# Substitutions in a nanobody against a Pseudomonadaceae dioxygenase

Target dioxygenase: MADFESICGYHAHVYFMTSEQEQTAQWIRSQIAERYPDVRIGRWHERPVGPHSQPMYQLAFSVADMPSVLPWLMCNQRGLSILIHPETRDAYREHAEYAAWLGTPLPLNLGALPRTTS

Starting nanobody, numbered sequentially: EVQLVESGGGLVQPGGSLRLSCAASGFTFSDYVMAWFRQAPGKEREFVAESASPDDTNYGASVVGRFTMSRDDSKNTVYLQMNSLRAEDTAVYYCAARLLGTPPNNFDYWGQGTLVTVSS

The two are predicted to dock like this:
Amino acid sequence: MADFESICGYHAHVYFMTSEQEQTAQWIRSQIAERYPDVRIGRWHERPVGPHSQPMYQLAFSVADMPSVLPWLMCNQRGLSILIHPETRDAYREHAEYAAWLGTPLPLNLGALPRTTS
Amino acid sequence: EVQLVESGGGLVQPGGSLRLSCAASGFTFSDYVMAWFRQAPGKEREFVAESASPDDTNYGASVVGRFTMSRDDSKNTVYLQMNSLRAEDTAVYYCAARLLGTPPNNFDYWGQGTLVTVSS
């Protein structure tokens, strides 16, 4: 129980496909960097990596920043799909059972994620 | 005994590039998030970059777009490629490690640091 309820931070994955979505995703990235300087900003991935089936980048933020970062993303997602999940030791469950979506949920390649057994 | 040993620091002109390395030993490398921090004189230590795996890398806002962190699990080594260097990047750069799934502010192991000076 403690392992699956011990949240040490959060990730948001901002997906884009079209050039219009890419412009919006870049705007979100720059706004987050300016407004929330403690948010850690992932690499811009032009090609699918890991479980992600589209181009995306991630944002990593603390439990303490969740009450400000999440509402900002909710209000400013502008039609993009954004995956929100906690950071735990179980990457598979983070992207499957513990996932929350802003906008349209997208399929994920969960087979690309390591499995944790306990 | 855990060791993190940084190298590659030096003097560079503004707009230049440097590549830092950190060799790790004494723990199972793939279980750890590796990170770079820096500390300029008179300032608090600042997060620079972290990598949980070769494809999972995050940056501080002040360096994103200019610095690239990479990780080679087969060599137990991380790298920091620093491009478009500015005077404000002058600092001692530290390699650090924390266990995956632990709080991101809680790094268990630290190197001794390598000095980067950006000066015209």
């Amino acid at each position: 129980m403690a392992d699956f309820e011990s949240i040490c931070g959060y990730h948001a994955h901002v997906y884009f496909m079209t050039s219009e979505q890419e412009q919006t995703a870049q705007w979100i990235r720059s706004q987050i960097a300016e407004r929330y300087p403690d948010v850690r900003i992932g690499r811009w991935h032009e090609r699918p990596v890991g479980p992600h089936s589209q181009p995306m980048y991630q944002l990593a933020f603390s439990v303490a920043d969740m009450p400000s970062v999440l509402p900002w993303l909710m209000c400013n997602q502008r039609g993009l799909s954004i995956l929100i999940h906690p950071e735990t030791r179980d990457a598979y469950r983070e992207h499957a059972e513990y996932a929350a979506w802003l906008g349209t949920p997208l399929p994920l390649n969960l087979g690309a994620l390591p499995r944790t057994t306990s | 005994e855990v060791q993190l040993v940084e190298s590659g620091g030096g003097l560079v002109q503004p707009g230049g590039s440097l590549r830092l390395s950190c060799a790790a030993s004494g723990f199972t490398f793939s279980d750890y998030v590796m990170a770079w921090f820096r500390q300029a004189p008179g300032k608090e230590r600042e997060f620079v970059a972290e990598s949980a795996s070769p494809d999972d890398t995050n940056y501080g806002a002040s360096v994103v777009g200019r610095f690239t962190m990479s990780r080679d699990d087969s060599k137990n080594t991380v790298y920091l490629q620093m491009n478009s260097l500015r005077a404000e990047d002058t600092a001692v750069y530290y390699c650090a490690a924390r266990l995956l799934g632990t709080p991101p502010n809680n790094f268990d192991y630290w190197g001794q640091g390598t000095l980067v000076t950006v000066s015209s």

All structures and outcomes here are computed predictions, not measurements.

## P54Y, D55N, N58G and G101D

Against the starting design, the initial reference, this mutant has much weaker predicted binding. In CDR2, N58 packs against target R40 and Q58 and hydrogen-bonds to the latter, contacts that glycine cannot supply. Binder T57 also loses its backbone hydrogen bond to target R43. A new salt bridge from CDR3 D101 to target R89 apparently cannot compensate.

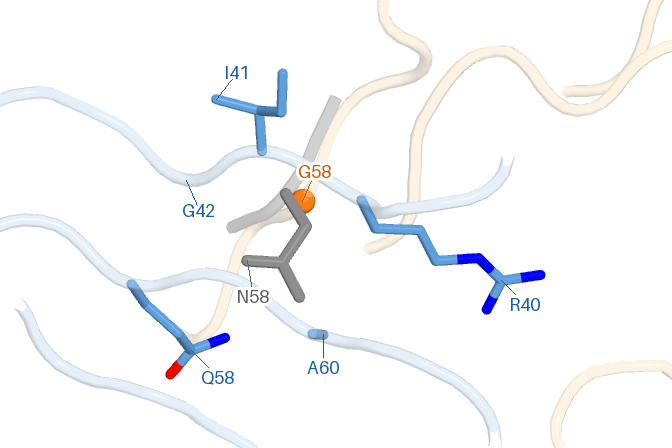
N58G near target R40 and Q58, with the old side chain gray, the new one orange and target residues blue. Here and below, any dashes link polar atoms that lie close in one sampled model; the text goes by what most predictions agree on, which may be fewer bonds.

## N58W and L100D

N58W with L100D is predicted to destabilize the complex greatly. Tryptophan spreads over target H11, R40–G42 and Q58–A60, but binder N58 and D56 both lose their hydrogen bonds to target Q58. The ring may crowd its neighbours. Binder position 100 has no steady contact either way.

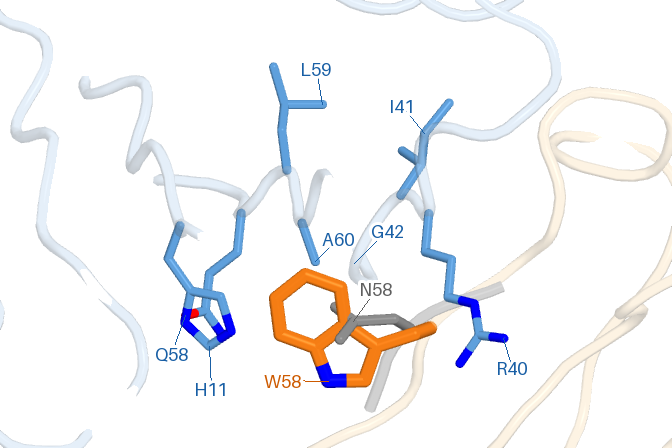
N58W among target H11, R40, Q58 and A60.

## D56Q, L100W, G101V and T102F

This mutant scores far below the reference. No reliable binding arrangement emerges, so contacts cannot explain the result. Replacing D56, which hydrogen-bonds to target Q58, could matter, as could enlarging consecutive CDR3 residues.

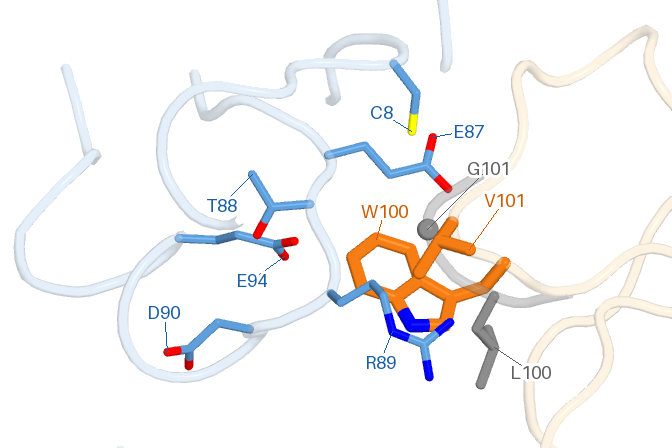
L100W and G101V overlaid on the earlier design's pose, near target C8, E87 and R89.

## T57L, Y59V, G101H and T102S

The modelled interface deteriorates with these substitutions. Binder L57 and V59 keep their backbone hydrogen bonds to target R43 and I41, respectively, and add packing. Binder H101 reaches target T88 and R89. These gains leave the decline unexplained, although losing glycine might strain CDR3.

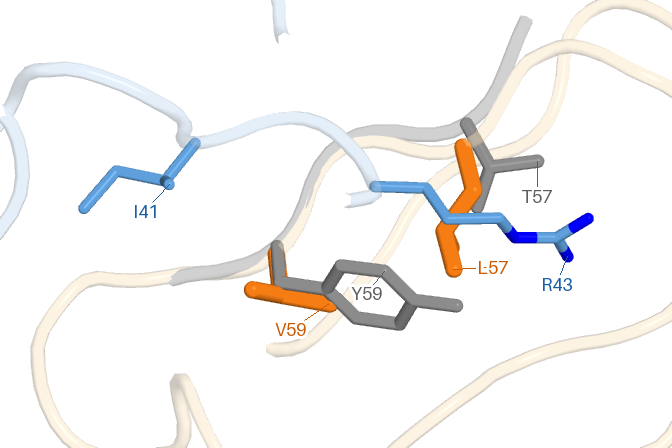
T57L and Y59V beside target I41 and R43.

## T57E and Y59T

T57E with Y59T leaves predicted binding about unchanged, and the starting design remains the reference. Both backbone hydrogen bonds persist, as suits a pairing that needs no particular side chain. Binder E57 adds a salt bridge to target R43 without evident net benefit.

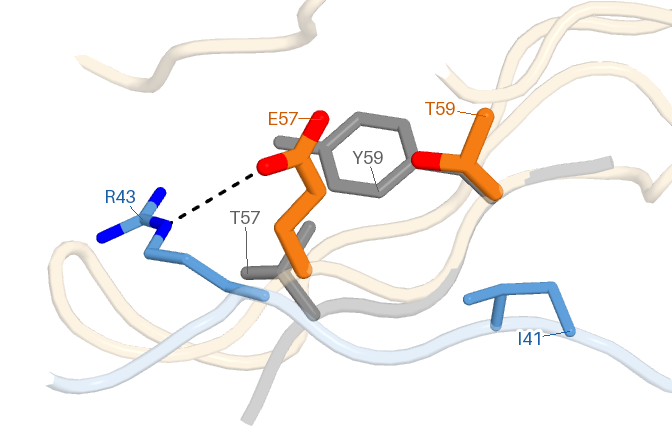
T57E and Y59T beside target I41 and R43.

## T102S and P104F

This CDR3 pair is predicted to boost binding and becomes the reference. Where proline rests on target C8, phenylalanine packs against target G9, R40, A60–S62 and E87, and its backbone hydrogen-bonds to R40. Binder L100 and G101 also engage target E87. Since S102 makes only glancing contact, the ring covering these strands is the likelier contributor.

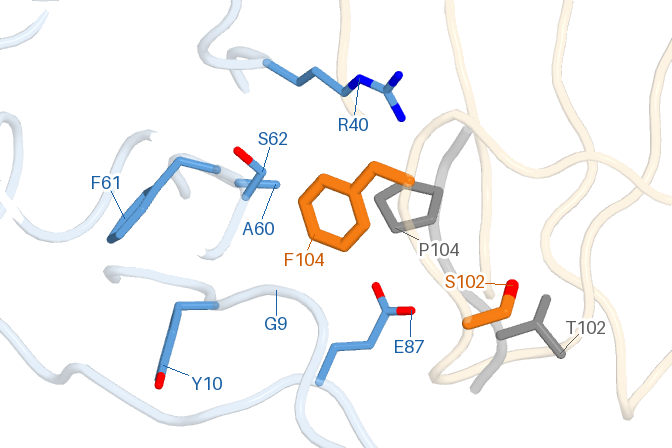
P104F and T102S near target G9, R40, A60 and E87.

## D31N, V33R, N58L and L100R

Predicted binding is stronger again, and this mutant becomes the reference. In CDR1, N31 gives up a salt bridge to target R89, while R33 gains one to target E87. Binder R100 pairs with target E94, hydrogen-bonds to the T88 backbone and packs along T88, R89 and A91. Binder L58 trades its hydrogen bond for added packing on target A60. Charge matching and a moderately sized hydrophobe may both help, but their effects are inseparable here.

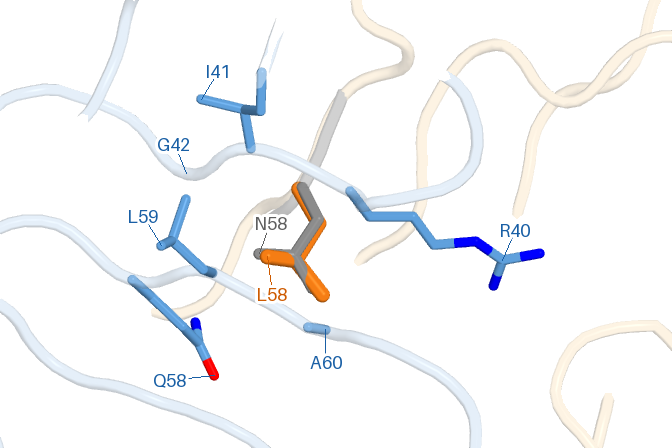
N58L against target R40, Q58 and A60.

## E50N, L58F, L99F and G101S

Together these are predicted to diminish binding sharply. Neutral N50 loses the CDR2 salt bridge to target R40, and F58, like tryptophan earlier, touches more of the target yet may be too bulky. In CDR3, F99 finds no steady partner, and S101 exchanges a backbone hydrogen bond to target E87 for a side-chain bond to R89.

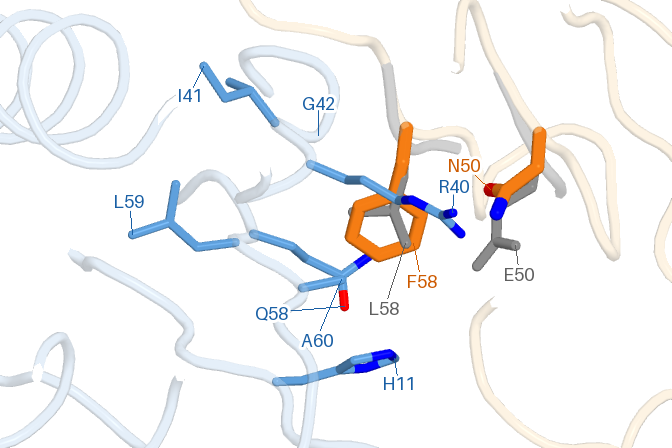
L58F and E50N near target R40, Q58 and A60.

## N31Q and D56H

Predicted binding is much weaker with N31Q and D56H. Binder position 31 still has no steady contact, and H56 still hydrogen-bonds to target Q58. Binder D55 and Y59 lose their packing on target V49 and R43, hinting at a CDR2 shift, but the size of the decline is unexplained.

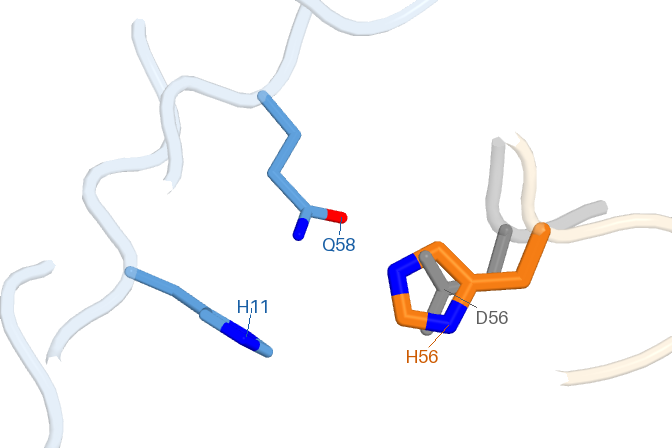
D56H near target H11 and Q58.

## D55R, Y59L, R100N and F104L

The modelled interface deteriorates severely in this mutant. Binder N100 loses all of arginine's contacts, including the salt bridge to target E94, and L104 packs only against target R40 and S62. In CDR2, R55 merely grazes target V49, and L59 loses packing on target R43. Weakening both loops probably explains the decline.

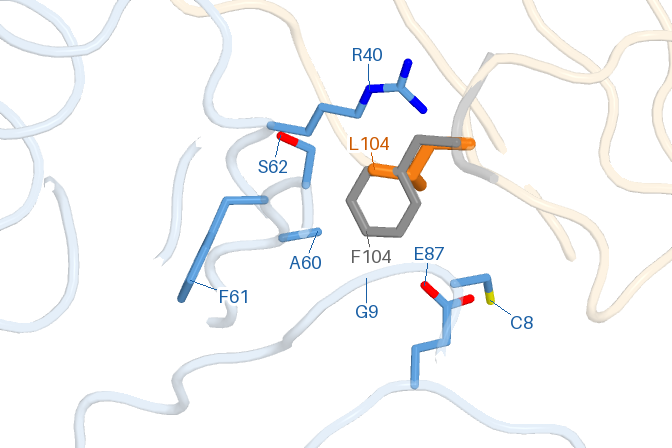
F104L near target G9, R40, A60 and S62.

## R100L and S102T

Restoring these starting residues is predicted to destabilize the complex. Leucine only brushes target R89 and cannot pair with E94, while binder G101 loses its hydrogen bond to target E87. Position 102 remains peripheral, suggesting that arginine is the greater loss.

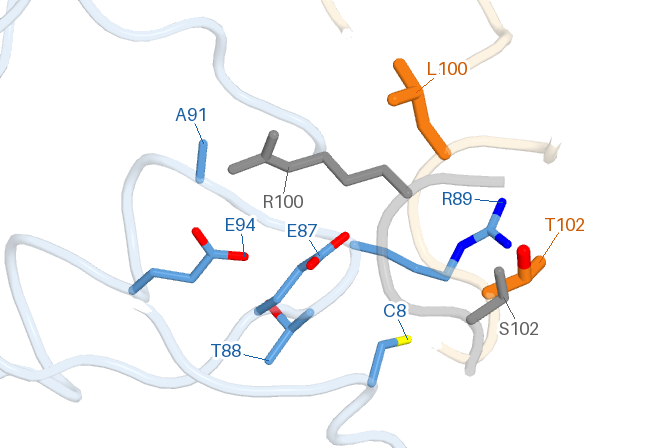
R100L and S102T near target C8, E87, R89 and E94.

## N106K and D108E

N106K with D108E scores level with the reference and is not retained. Neither CDR3 position has a steady target contact before or after, consistent with their tolerance of these changes.

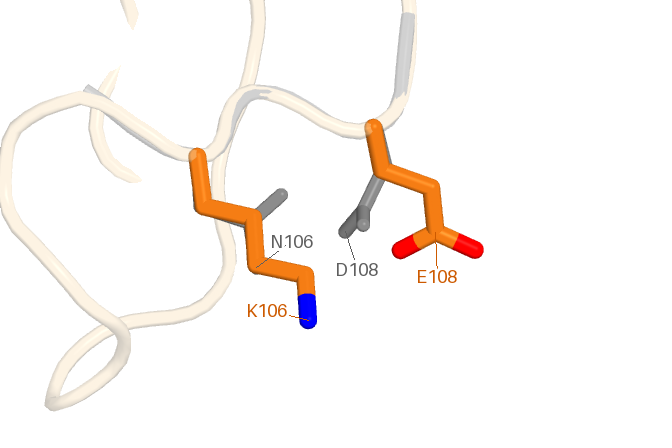
N106K and D108E, with no target residue close enough to draw.

## R33A and S102R

These substitutions are predicted to diminish binding. Binder A33 cannot form the salt bridge to target E87, and R102 only grazes target C8. Positive charge seems useful only where it meets a partner.

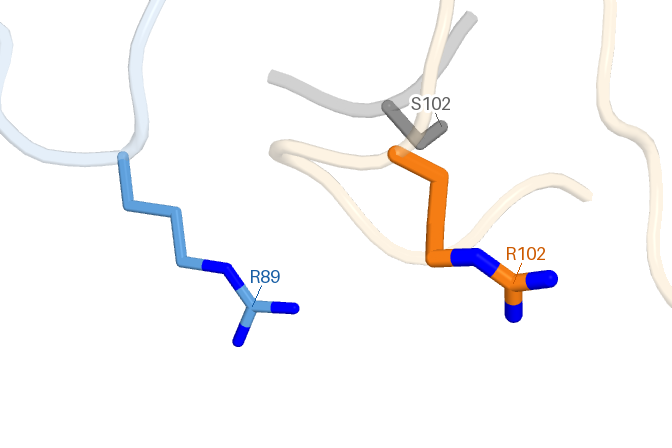
S102R near target R89.

## R33N and Y59F

This pair also scores below the reference. Binder N33 loses the salt bridge to target E87, and G101 its hydrogen bond there. Binder F59 keeps the backbone bond to target I41 but stops packing on R43. As with alanine, losing arginine at position 33 is a plausible cause.

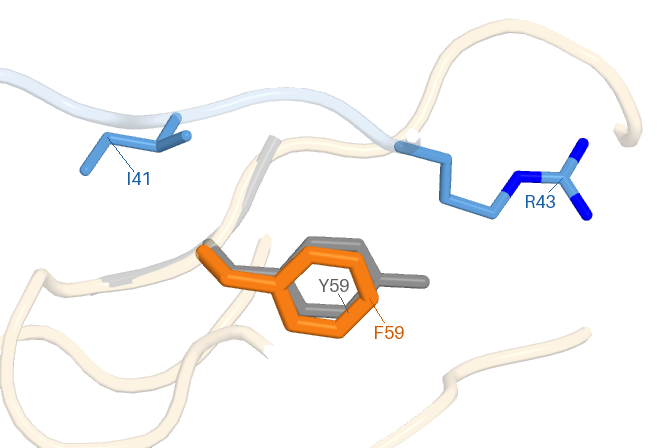
Y59F beside target I41 and R43.

## G101Y and P103R

Predicted binding is weaker with G101Y and P103R. Binder Y101 packs on target R89 but loses the backbone hydrogen bond to E87, and R103 loosens proline's contact with target C8. Glycine and proline may help set the shape of CDR3.

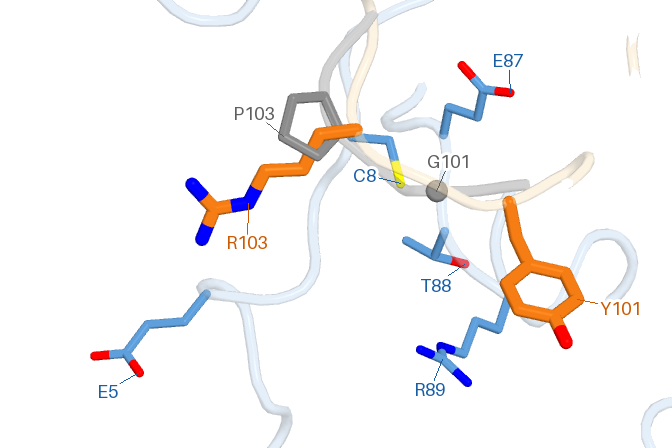
G101Y and P103R near target C8, E87 and R89.

## F107Q and D108E

F107Q with D108E is predicted to stabilize the complex and becomes the reference. Neither CDR3 position steadily touches the target before or after, so contacts offer no explanation. D108E appeared earlier in a neutral mutant, which tentatively points to an indirect effect of F107Q.

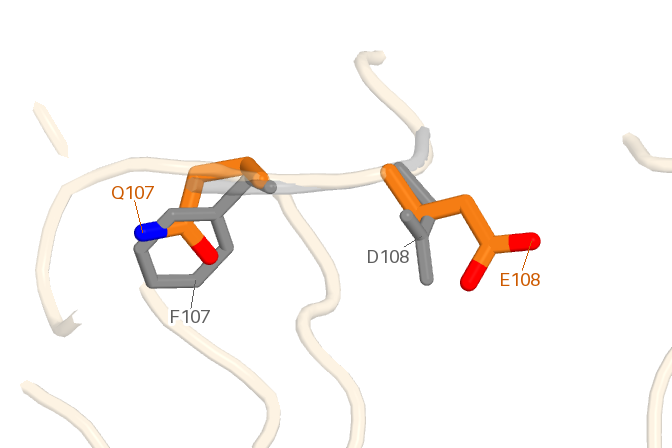
F107Q and D108E, with no target residue close enough to draw.

## What the predictions favor

The best design carries D31N, V33R, N58L, L100R, T102S, P104F, F107Q and D108E. It scores far above the start, with a confidently modelled interface.

Final nanobody: EVQLVESGGGLVQPGGSLRLSCAASGFTFSNYRMAWFRQAPGKEREFVAESASPDDTLYGASVVGRFTMSRDDSKNTVYLQMNSLRAEDTAVYYCAARLRGSPFNNQEYWGQGTLVTVSS

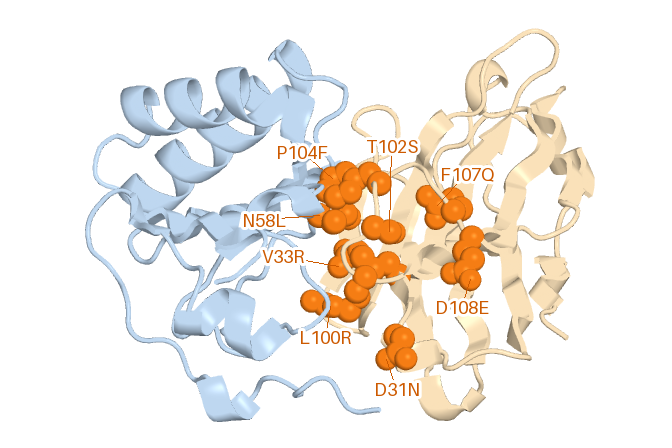
The final complex, with the target pale blue, the binder pale orange and side chains differing from the start as orange spheres.

The predictions favor a binder that surrounds target R40, with an acid at position 50, packing from framework F47, a mid-sized hydrophobe at 58 and an aromatic ring at 104 that also covers target G9, A60 and F61. They favor arginines at binder positions 33 and 100, facing target E87 and E94. Binder D56 hydrogen-bonds to target Q58, and Y59 pairs with the target I41 backbone while packing on R43.

Mutants with glycine or an aromatic at binder position 58, or any replacement of G101, consistently score lower, as do those that remove R33 or R100. These changes are best avoided, although each is tested only alongside others. Added contacts alone do not ensure stronger predicted binding.